Antibody Fv design against a betaproteobacterial SPOR domain-containing protein

The starting design is an antibody Fv whose heavy and light chains meet around a loop of the target, a SPOR domain-containing protein from Betaproteobacteria. Every structure and change in binding described here is a computational prediction, with no experimental observation behind it.

Target sequence: MANRILSSHDSPGADRCVDVFVRDDGSFGFEEYRRDPEDLRGWQCLNRYGRLAFPTEAEAREAAKSAVPWMSEDAQ

Starting design: VH: DVQLQESGPGLVKPSQSLSLTCSVTGYLITVRAWWNWIRQFPGNKLEWMGYIDNSGLTRYNPSLKNRVSITRDTSKNQFFLKLNSVTAEDTARYYCTRVVEEKTYWGQGTLVTVSA VL: DIVMTQSQKFMSTSVGDRVSITCKASQNVYDYLAWYQQKPGQSPKLLIYSASSRFTGVPDRFTGSGSGTDFTLTINNMKSEDLADYFCQQLRSIPGTFGAGTKLELK

Folding the sequences together gives this model.
């Protein structure tokens, strides 16, 4: 079964996205995707972070913010 | 499981606007995906009309010029098609689709006839 | 617009046959090519994405091949449930054009 996506967060430039998800075993993870708006195949997985596992959704979210530069909510 | 269901008037008069709803269950339209409208004319020809993505970004088929718009209501988990100034040539079966990781999932389709 | 040409509008075939349906792009679309099956009264269903990857649940008798401009959908050991319309779509650039379709019929 595919992982269940809990949320998706797009980059300011709309060319990147991070999912936070939960696996069948109850562990949480996150992964980064890229796309070209003119390329109709949609979002493509970057396979950067998907093997990391976290016991809670909150920890997965915080790990994503730490690992992915553009995810800082208040950063300039 | 994810379900996409088109709804709207089946008959529209020429020069009016065609408005359709895609109701989505089992997947939030704000989660990573592209949400498309595709139509199939009599004779089976398929035409991609445009998409709205999970963030609200839109892109449209240039052949539809300024006639098409795609919007959404995230609180209802629905997205919409509006096609202005319709003619009999806009008679078609209209589908909504979800695209995730190159995979296209089709709705049920709804027939719209444009006739005086 | 990138024109997608399916030169065979109709193909007569028999159960057990090997069937090849072709699709040609007017310019390079790399492997950004999908194949769909549509039975009467139904929505199209995805068979092949990225030119050669089978979608979940699609039997292995369906094979997609080709890249660039020339693409083929092959059905090995044709079954009666495979009688349908088949469409290709390029996904390289907007407007994501479709071929006109190929209908498989029994001889």
């Amino acid at each position: 079964m595919a992982n269940r996506i809990l949320s998706s967060h797009d980059s300011p430039g709309a060319d990147r996205c991070v999912d936070v998800f939960v696996r069948d075993d109850g562990s949480f993870g996150f992964e980064e995707y890229r796309r070209d708006p003119e390329d109709l195949r949609g979002w493509q997985c970057l396979n950067r972070y998907g093997r990391l596992a976290f016991p809670t959704e909150a920890e997965a979210r915080e790990a994503a913010k730490s690992a992915v530069p553009w995810m800082s909510e208040d950063a300039q | 499981d994810v379900q996409l269901q088109e709804s709207g008037p089946g008959l529209v008069k020429p020069s009016q606007s065609l408005s359709l709803t895609c109701s989505v269950t089992g997947y939030l339209i704000t989660v990573r995906a592209w949400w498309n409208w595709i139509r199939q004319f009599p004779g089976n020809k398929l035409e991609w009309m445009g998409y709205i993505d999970n963030s609200g970004l839109t892109r449209y088929n240039p052949s539809l010029k300024n006639r098409v718009s795609i919007t959404r209501d995230t609180s209802k988990n629905q997205f919409f098609l509006k096609l202005n100034s319709v003619t009999a040539e806009d008679t078609a079966r209209y589908y909504c689709t979800r695209v995730v990781e190159e995979k296209t999932y089709w709705g049920q389709g709804t027939l719209v006839t444009v006739s005086a | 617009d990138i024109v997608m040409t399916q030169s065979q509008k109709f193909m007569s075939t028999s159960v057990g046959d090997r069937v090849s349906i072709t699709c040609k792009a007017s310019q390079n679309v790399y492997d950004y090519l999908a194949w769909y099956q549509q039975k009467p009264g139904q929505s199209p269903k995805l068979l092949i994405y990225s030119a050669s990857s089978r979608f979940t649940g699609v039997p292995d008798r369906f094979t997609g091949s080709g890249s660039g401009t020339d693409f083929t959908l092959t059905i090995n050991n044709m079954k009666s449930e495979d009688l349908a319309d088949y469409f290709c779509q390029q996904l390289r650039s907007i407007p994501g054009t479709f071929g006109a379709g190929t209908k498989l019929e029994l001889k």

Binder residues carry the prefix H: (heavy chain) or L: (light chain), and target residues have none. Numbering runs sequentially along each chain rather than following an antibody scheme.

The target loop from R35 to Q44 supplies much of the interface. Its L40 lies among H:W34, H:W48, H:Y51, L:L91 and L:I94. On the charged residues, R35 pairs with H:D53, E38 with H:R59, and R41 with H:E102 and L:D31. Beside the loop, H:R32 reaches across the target's strands to D19, while H:N54 and H:S55 hydrogen bond to D10. Each trial modifies the reference, meaning the best design so far, and is compared with it.

1. H:T30E + H:V99Y. H:T30, in CDR-H1, only grazes S8, and H:V99, in CDR-H3, sits at the margin of L40, R41 and G42. Predicted binding is weaker. The glutamate remains peripheral, while the tyrosine packs against L40 and R41 and hydrogen bonds to their backbone. However, H:W34 and H:Y51 lose their hold on P37, and H:W48 leaves L40. The larger ring may push the loop out of its seat, although the two changes are not tested separately.

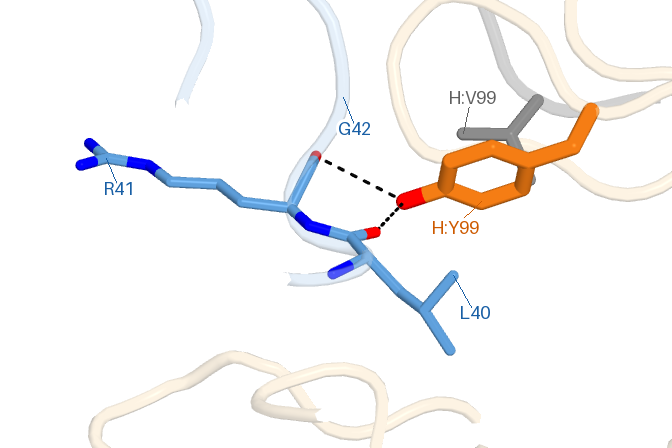
H:V99Y beside L40, R41 and G42, with the old side chain in gray, the new one in orange and target residues in blue. Each close-up shows one of several predicted models, with close polar atoms joined by dashes; the text counts only contacts that most of the models share.

2. H:A33P + L:S50G. H:A33 of CDR-H1 lightly brushes W43, and L:S50 of CDR-L2 does the same to R41. The pair comes out far behind in the prediction, and no reliable bound arrangement emerges. Proline restricts the backbone and removes its amide hydrogen, which could disturb the neighbouring H:R32 and H:W34. Glycine could loosen CDR-L2, so either change may be responsible.

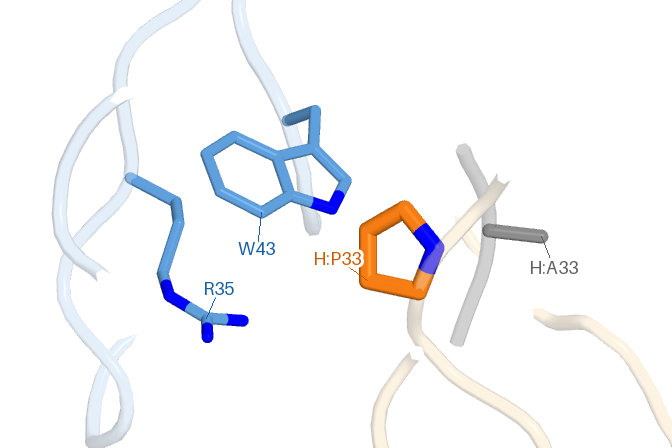
H:A33P near R35 and W43, with the variant laid onto the reference's pose.

3. H:R59K + L:L91I. H:R59, in CDR-H2, forms a salt bridge with E38. L:L91, in CDR-L3, lies against L40 and R41 and shares a backbone hydrogen bond with L40. Predicted binding is essentially unchanged, and the starting design remains the reference. Lysine keeps the salt bridge and also touches P37, while isoleucine reproduces the leucine's contacts. Preserving the charge at one site and the hydrophobic bulk at the other seems sufficient.

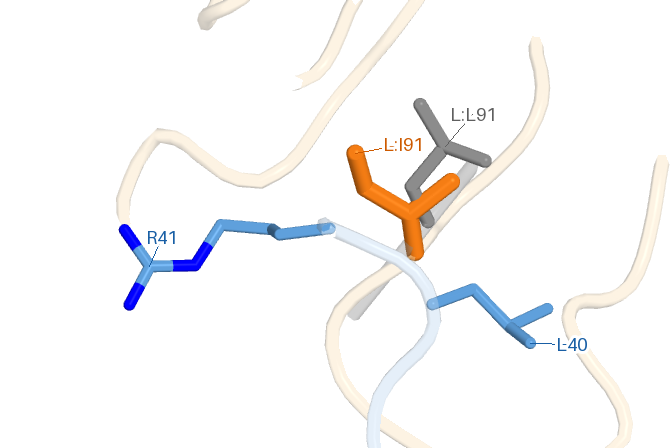
L:L91I next to L40 and R41.

4. H:E102D. This CDR-H3 glutamate binds R41 through both a salt bridge and a backbone hydrogen bond, and it packs against and hydrogen bonds to Q44. Shortening it leaves the design level in the prediction. Aspartate retains the salt bridge and the bond to Q44, but gives up the backbone bond and the packing on Q44. New contacts of H:V99 with R41 and H:R59 with P37 may compensate.

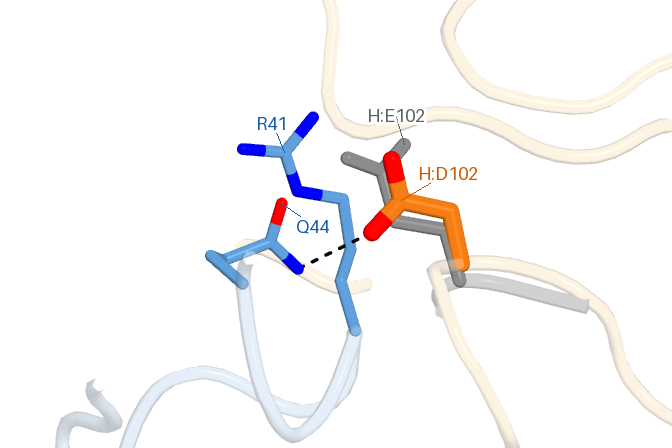
H:E102D with R41 and Q44.

5. H:E101L + L:Y32F. H:E101, in CDR-H3, rests on the target's Y33, and L:Y32, in CDR-L1, rests on D39 and R41. Expected affinity stays about the same. Both replacements keep those contacts, which suggests that neither the carboxylate nor the tyrosine hydroxyl is essential in this design.

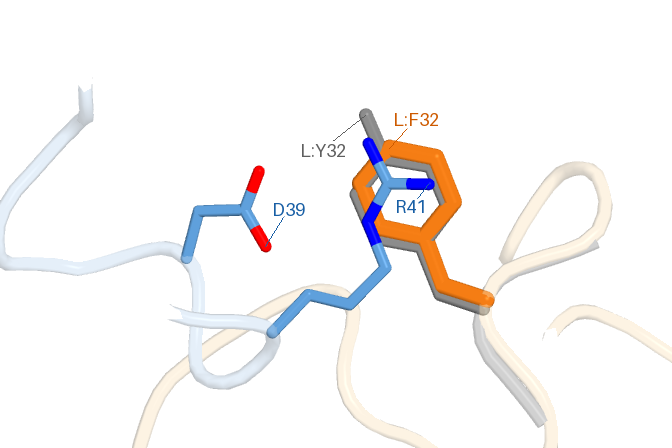
L:Y32F against D39 and R41.

6. H:R32L. This CDR-H1 arginine extends along C17, D19, Y33 and W43. It forms a salt bridge with D19 and a hydrogen bond with Y33, and a further hydrogen bond links it to S8 through the backbone. Leucine is expected to reduce affinity sharply, and the model cannot place the variant with confidence. A short, branched hydrocarbon probably lacks both the reach and the polar tip that this site calls for.

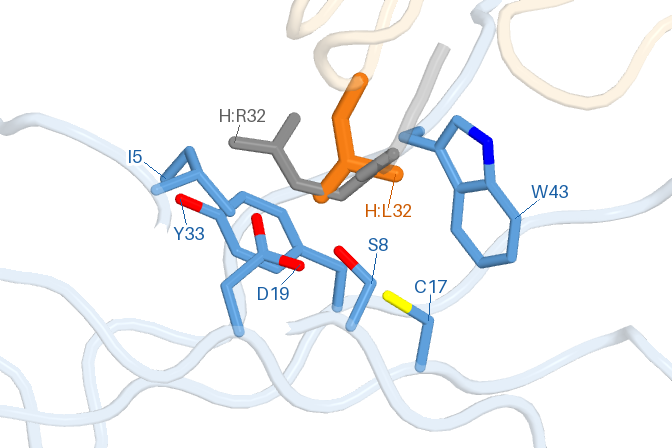
H:R32L among I5, S8, C17, D19, Y33 and W43.

7. H:R32M + H:D53N. The arginine paired with D19 is replaced along with a CDR-H2 aspartate that pairs with R35 but also lies near the like-charged D10. Predicted binding is much weaker, again without a dependable pose. Methionine is long and flexible but uncharged, and asparagine cannot form a salt bridge either. Given trial 6, losing the arginine could be enough to explain the result, so the effect of H:D53N is unresolved.

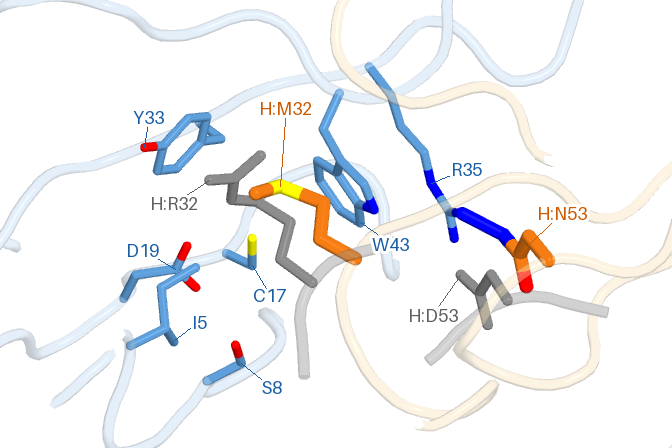
H:R32M + H:D53N with I5, S8, C17, D19, Y33, R35 and W43.

8. H:T30Y. The threonine sits at the edge of the interface, just within reach of S8. The prediction shows no real difference. Tyrosine makes the same glancing contact, so this position appears to have room for a large side chain but little for it to engage.

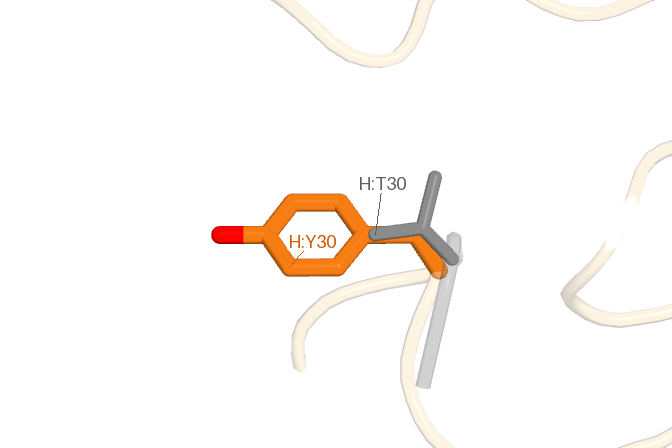
H:T30Y, with no target residue close enough to be drawn.

9. H:V100D. This CDR-H3 valine has no consistent contact with the target. The variant comes out ahead in the prediction and becomes the reference. Aspartate itself only skims R41 and W43, but its neighbour H:E101 gains a backbone-to-backbone hydrogen bond with W43. Packing of H:S55 on D10 and of L:Y32 on D39 is lost. The benefit may be indirect, with aspartate favoring a CDR-H3 shape that lines up with the target's backbone, perhaps helped by the positive charge of R41.

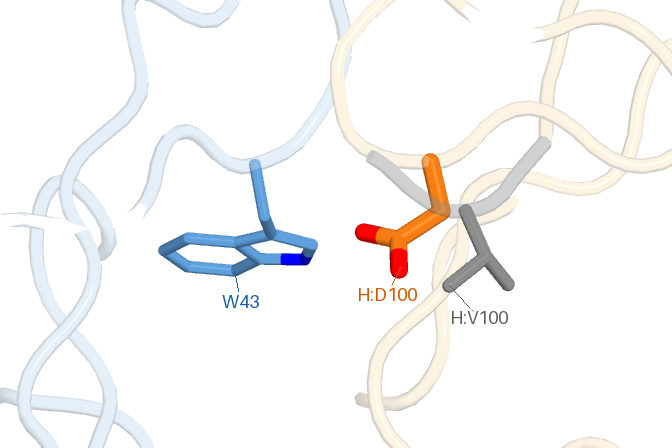
H:V100D near W43.

10. H:E101Q + H:E102D. In the reference, H:E101 lies on Y33 and bonds to the backbone of W43, while H:E102 holds R41 and packs against Q44. Predicted binding is stronger, and both changes are carried forward. H:Q101 leaves Y33 and now makes backbone hydrogen bonds with R41 as well as W43. H:D102 drops the Q44 packing but keeps the salt bridge and backbone bond to R41. Closer pairing of the two backbones is a plausible cause. H:E102D alone makes no difference in trial 4, but that design lacks H:D100, so neither change can take sole credit here.

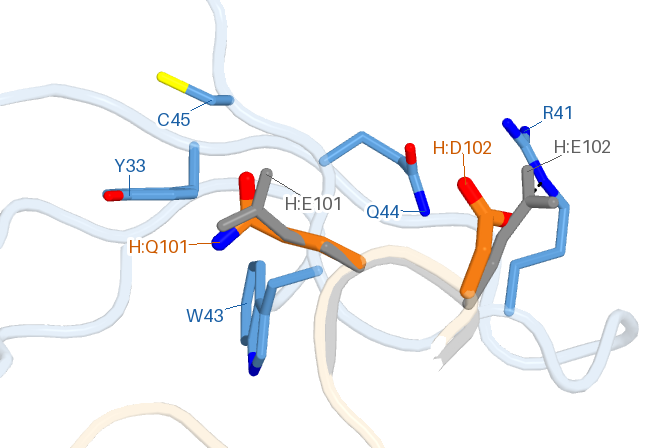
H:E101Q + H:E102D with Y33, R41, W43, Q44 and C45.

11. L:I94L. The CDR-L3 isoleucine packs against E38 and L40, and its backbone hydrogen bonds to that of E38. The variant ties with the reference in the prediction and is not kept. Leucine preserves these interactions, though a hydrogen bond from L:Y32 to R41 disappears. The branching of this hydrophobic side chain seems to matter little.

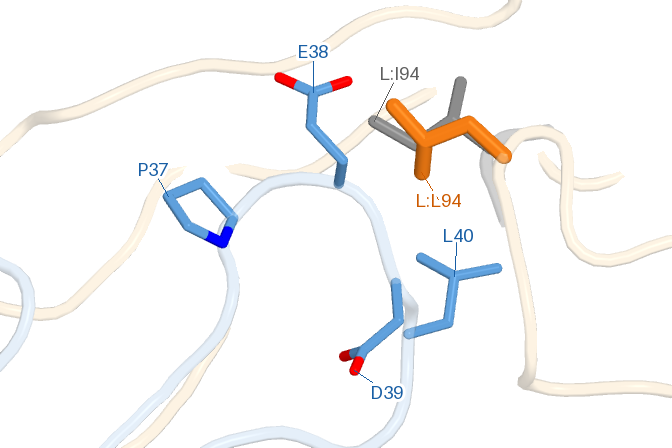
L:I94L alongside P37, E38, D39 and L40.

12. H:S55Y. The small CDR-H2 serine hydrogen bonds to D10. This change is expected to reduce affinity. Tyrosine keeps the bond and adds packing against D10, A14, R35 and W43, and H:D102 gains a bond to Q44. Meanwhile, H:Y27 and H:V31 come away from I5, and H:R32 loses its backbone hydrogen bond with S8. The ring appears to gain its local contacts at the cost of shifting CDR-H1 off the strands.

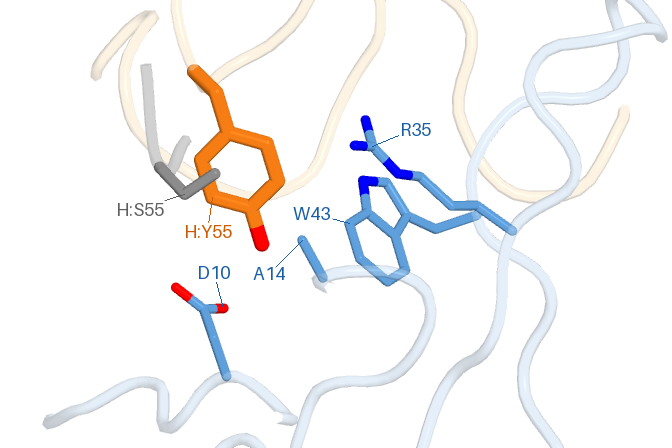
H:S55Y with D10, A14, R35 and W43.

13. H:R32Q. A neutral, polar side chain replaces the arginine that pairs with D19 and hydrogen bonds to Y33. The design falls far behind in the prediction. Glutamine still packs along C17, D19, Y33 and W43 and retains the backbone bond with S8, but the salt bridge and the bond to Y33 are gone. Together with the leucine and methionine variants, this suggests that filling the site is insufficient and that arginine's charged tip is what counts.

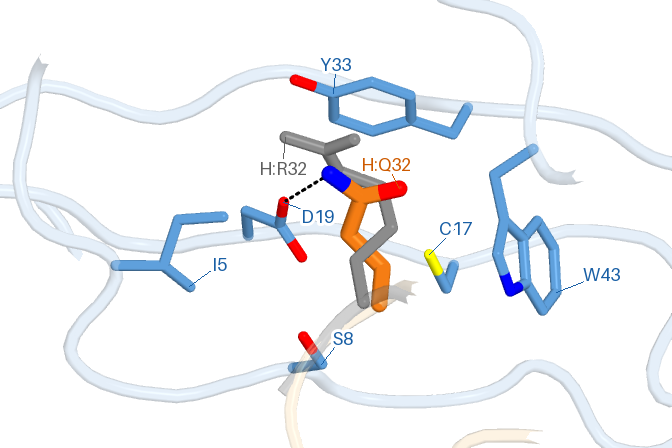
H:R32Q among I5, S8, C17, D19, Y33 and W43.

14. L:S93T + L:G96W. Both positions are in CDR-L3, where the serine has faint contact with E38, D39 and L40, and the glycine with L40. Predicted binding is far weaker, and no convincing complex is obtained. Tryptophan is the likelier cause, since a large ring in place of glycine could crowd the space around L40, but the pair of changes leaves this unproven.

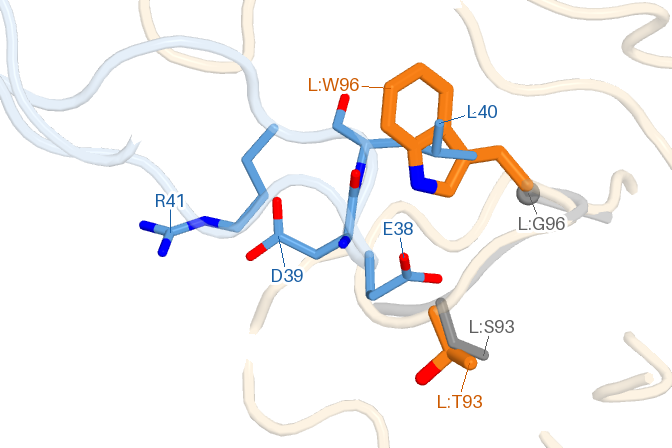
L:G96W + L:S93T near E38, D39, L40 and R41, with the variant laid onto the reference's pose.

15. H:R59K. The arginine that forms a salt bridge with E38 is now changed on its own. Expected affinity holds steady, and the reference keeps arginine. As in trial 3, lysine maintains the bridge and adds contact with P37. Either positive side chain seems to serve here.

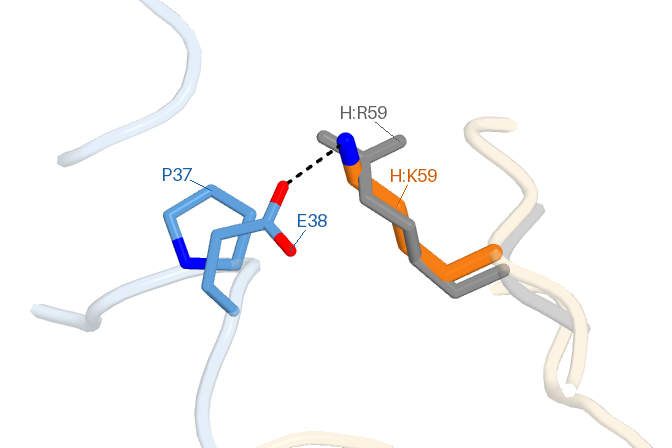
H:R59K with P37 and E38.

16. H:W34Y. The CDR-H1 tryptophan spreads across the target loop, touching R35, D36, P37, D39, L40 and G42. The change is expected to enhance affinity, and it enters the reference. Tyrosine covers less of the loop, packing on L40, G42 and W43, but it hydrogen bonds to R35. H:D102 also gains a bond to Q44 and L:Y32 returns to D39, while H:S55 loses its bond to D10. A smaller ring with a polar tip may let the loop settle more comfortably between the two chains.

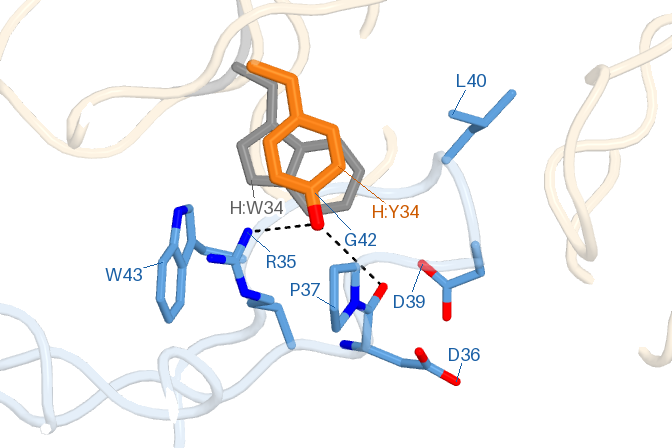
H:W34Y with R35, D36, P37, D39, L40, G42 and W43.

17. H:D100Y. The aspartate introduced in trial 9 has only slight contact with R41 and W43. With tyrosine, predicted binding is much weaker, so aspartate stays. The ring packs against the target's Y33, while H:R32 loses its hydrogen bonds with Y33 and S8 and its packing on D19. The tyrosine probably intrudes on the arginine's site, and it may also undo whatever aspartate contributes to the shape of CDR-H3.

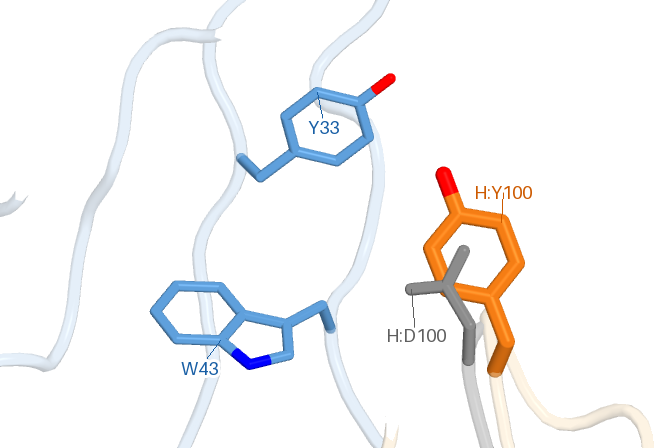
H:D100Y near Y33 and W43.

18. L:S93K. This CDR-L3 serine lies on the fringe of the acidic E38 and D39. The prediction puts the variant on a par with the reference, and it is not adopted. Lysine stays just as peripheral and forms no salt bridge, so simply placing an opposite charge nearby seems to offer little.

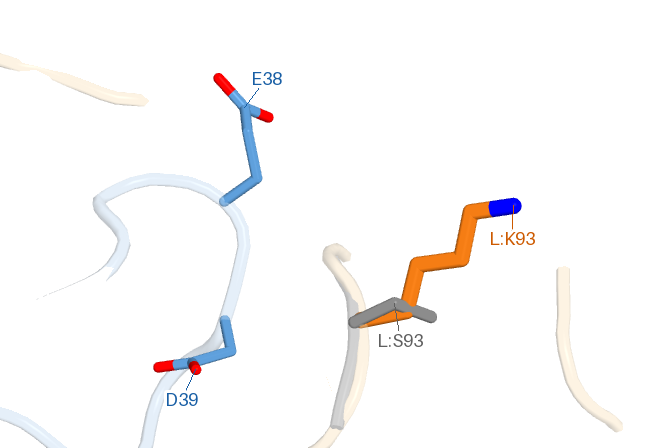
L:S93K near E38 and D39.

The best design overall is the one from trial 16, which carries H:W34Y + H:V100D + H:E101Q + H:E102D and an unchanged light chain. It comes out far ahead of the starting design in the prediction, and its interface is modelled with confidence.

Final design: VH: DVQLQESGPGLVKPSQSLSLTCSVTGYLITVRAYWNWIRQFPGNKLEWMGYIDNSGLTRYNPSLKNRVSITRDTSKNQFFLKLNSVTAEDTARYYCTRVDQDKTYWGQGTLVTVSA VL: DIVMTQSQKFMSTSVGDRVSITCKASQNVYDYLAWYQQKPGQSPKLLIYSASSRFTGVPDRFTGSGSGTDFTLTINNMKSEDLADYFCQQLRSIPGTFGAGTKLELK

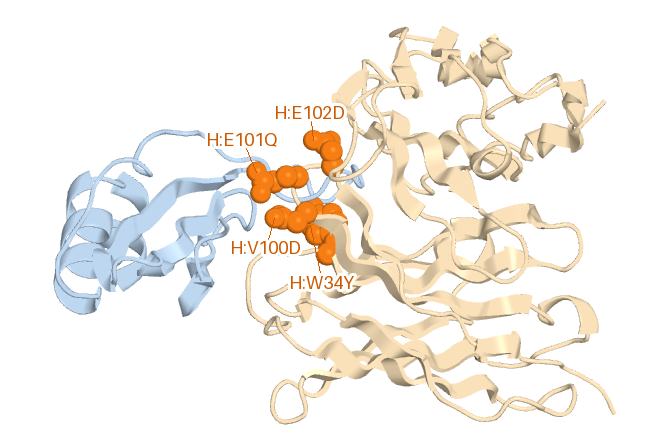
The whole final complex, with the target in pale blue, the binder in pale orange and the side chains that differ from the start as orange spheres.

Against this target, the predictions most clearly favor arginine at H:32, lying along C17, Y33 and W43 with its charge paired to D19. On the target loop, they favor tyrosine over tryptophan at H:34, where it bonds to R35. In CDR-H3 they favor aspartate at H:100 followed by glutamine and aspartate, a stretch that pairs with the backbone of R41 and W43 and offers R41 a negative charge.

The best design also surrounds L40 with aromatic and aliphatic side chains at H:48, H:51, L:91 and L:94, and leucine or isoleucine appears acceptable at the two light-chain positions. It keeps H:D53 opposite R35, H:N54 bonded to D10 and W43, and an aromatic ring at L:32 against D39 and R41. E38 is served equally by arginine or lysine at H:59. The peripheral H:30 and L:93 accept the single changes tried without predicted gain.

The predictions argue against uncharged replacements at H:32 and against tyrosine at H:55 or H:100, where new contacts come with the loss of existing ones around CDR-H1. Large rings at H:99 and L:96, proline at H:33 and glycine at L:50 also warrant caution, although each is seen only alongside another change.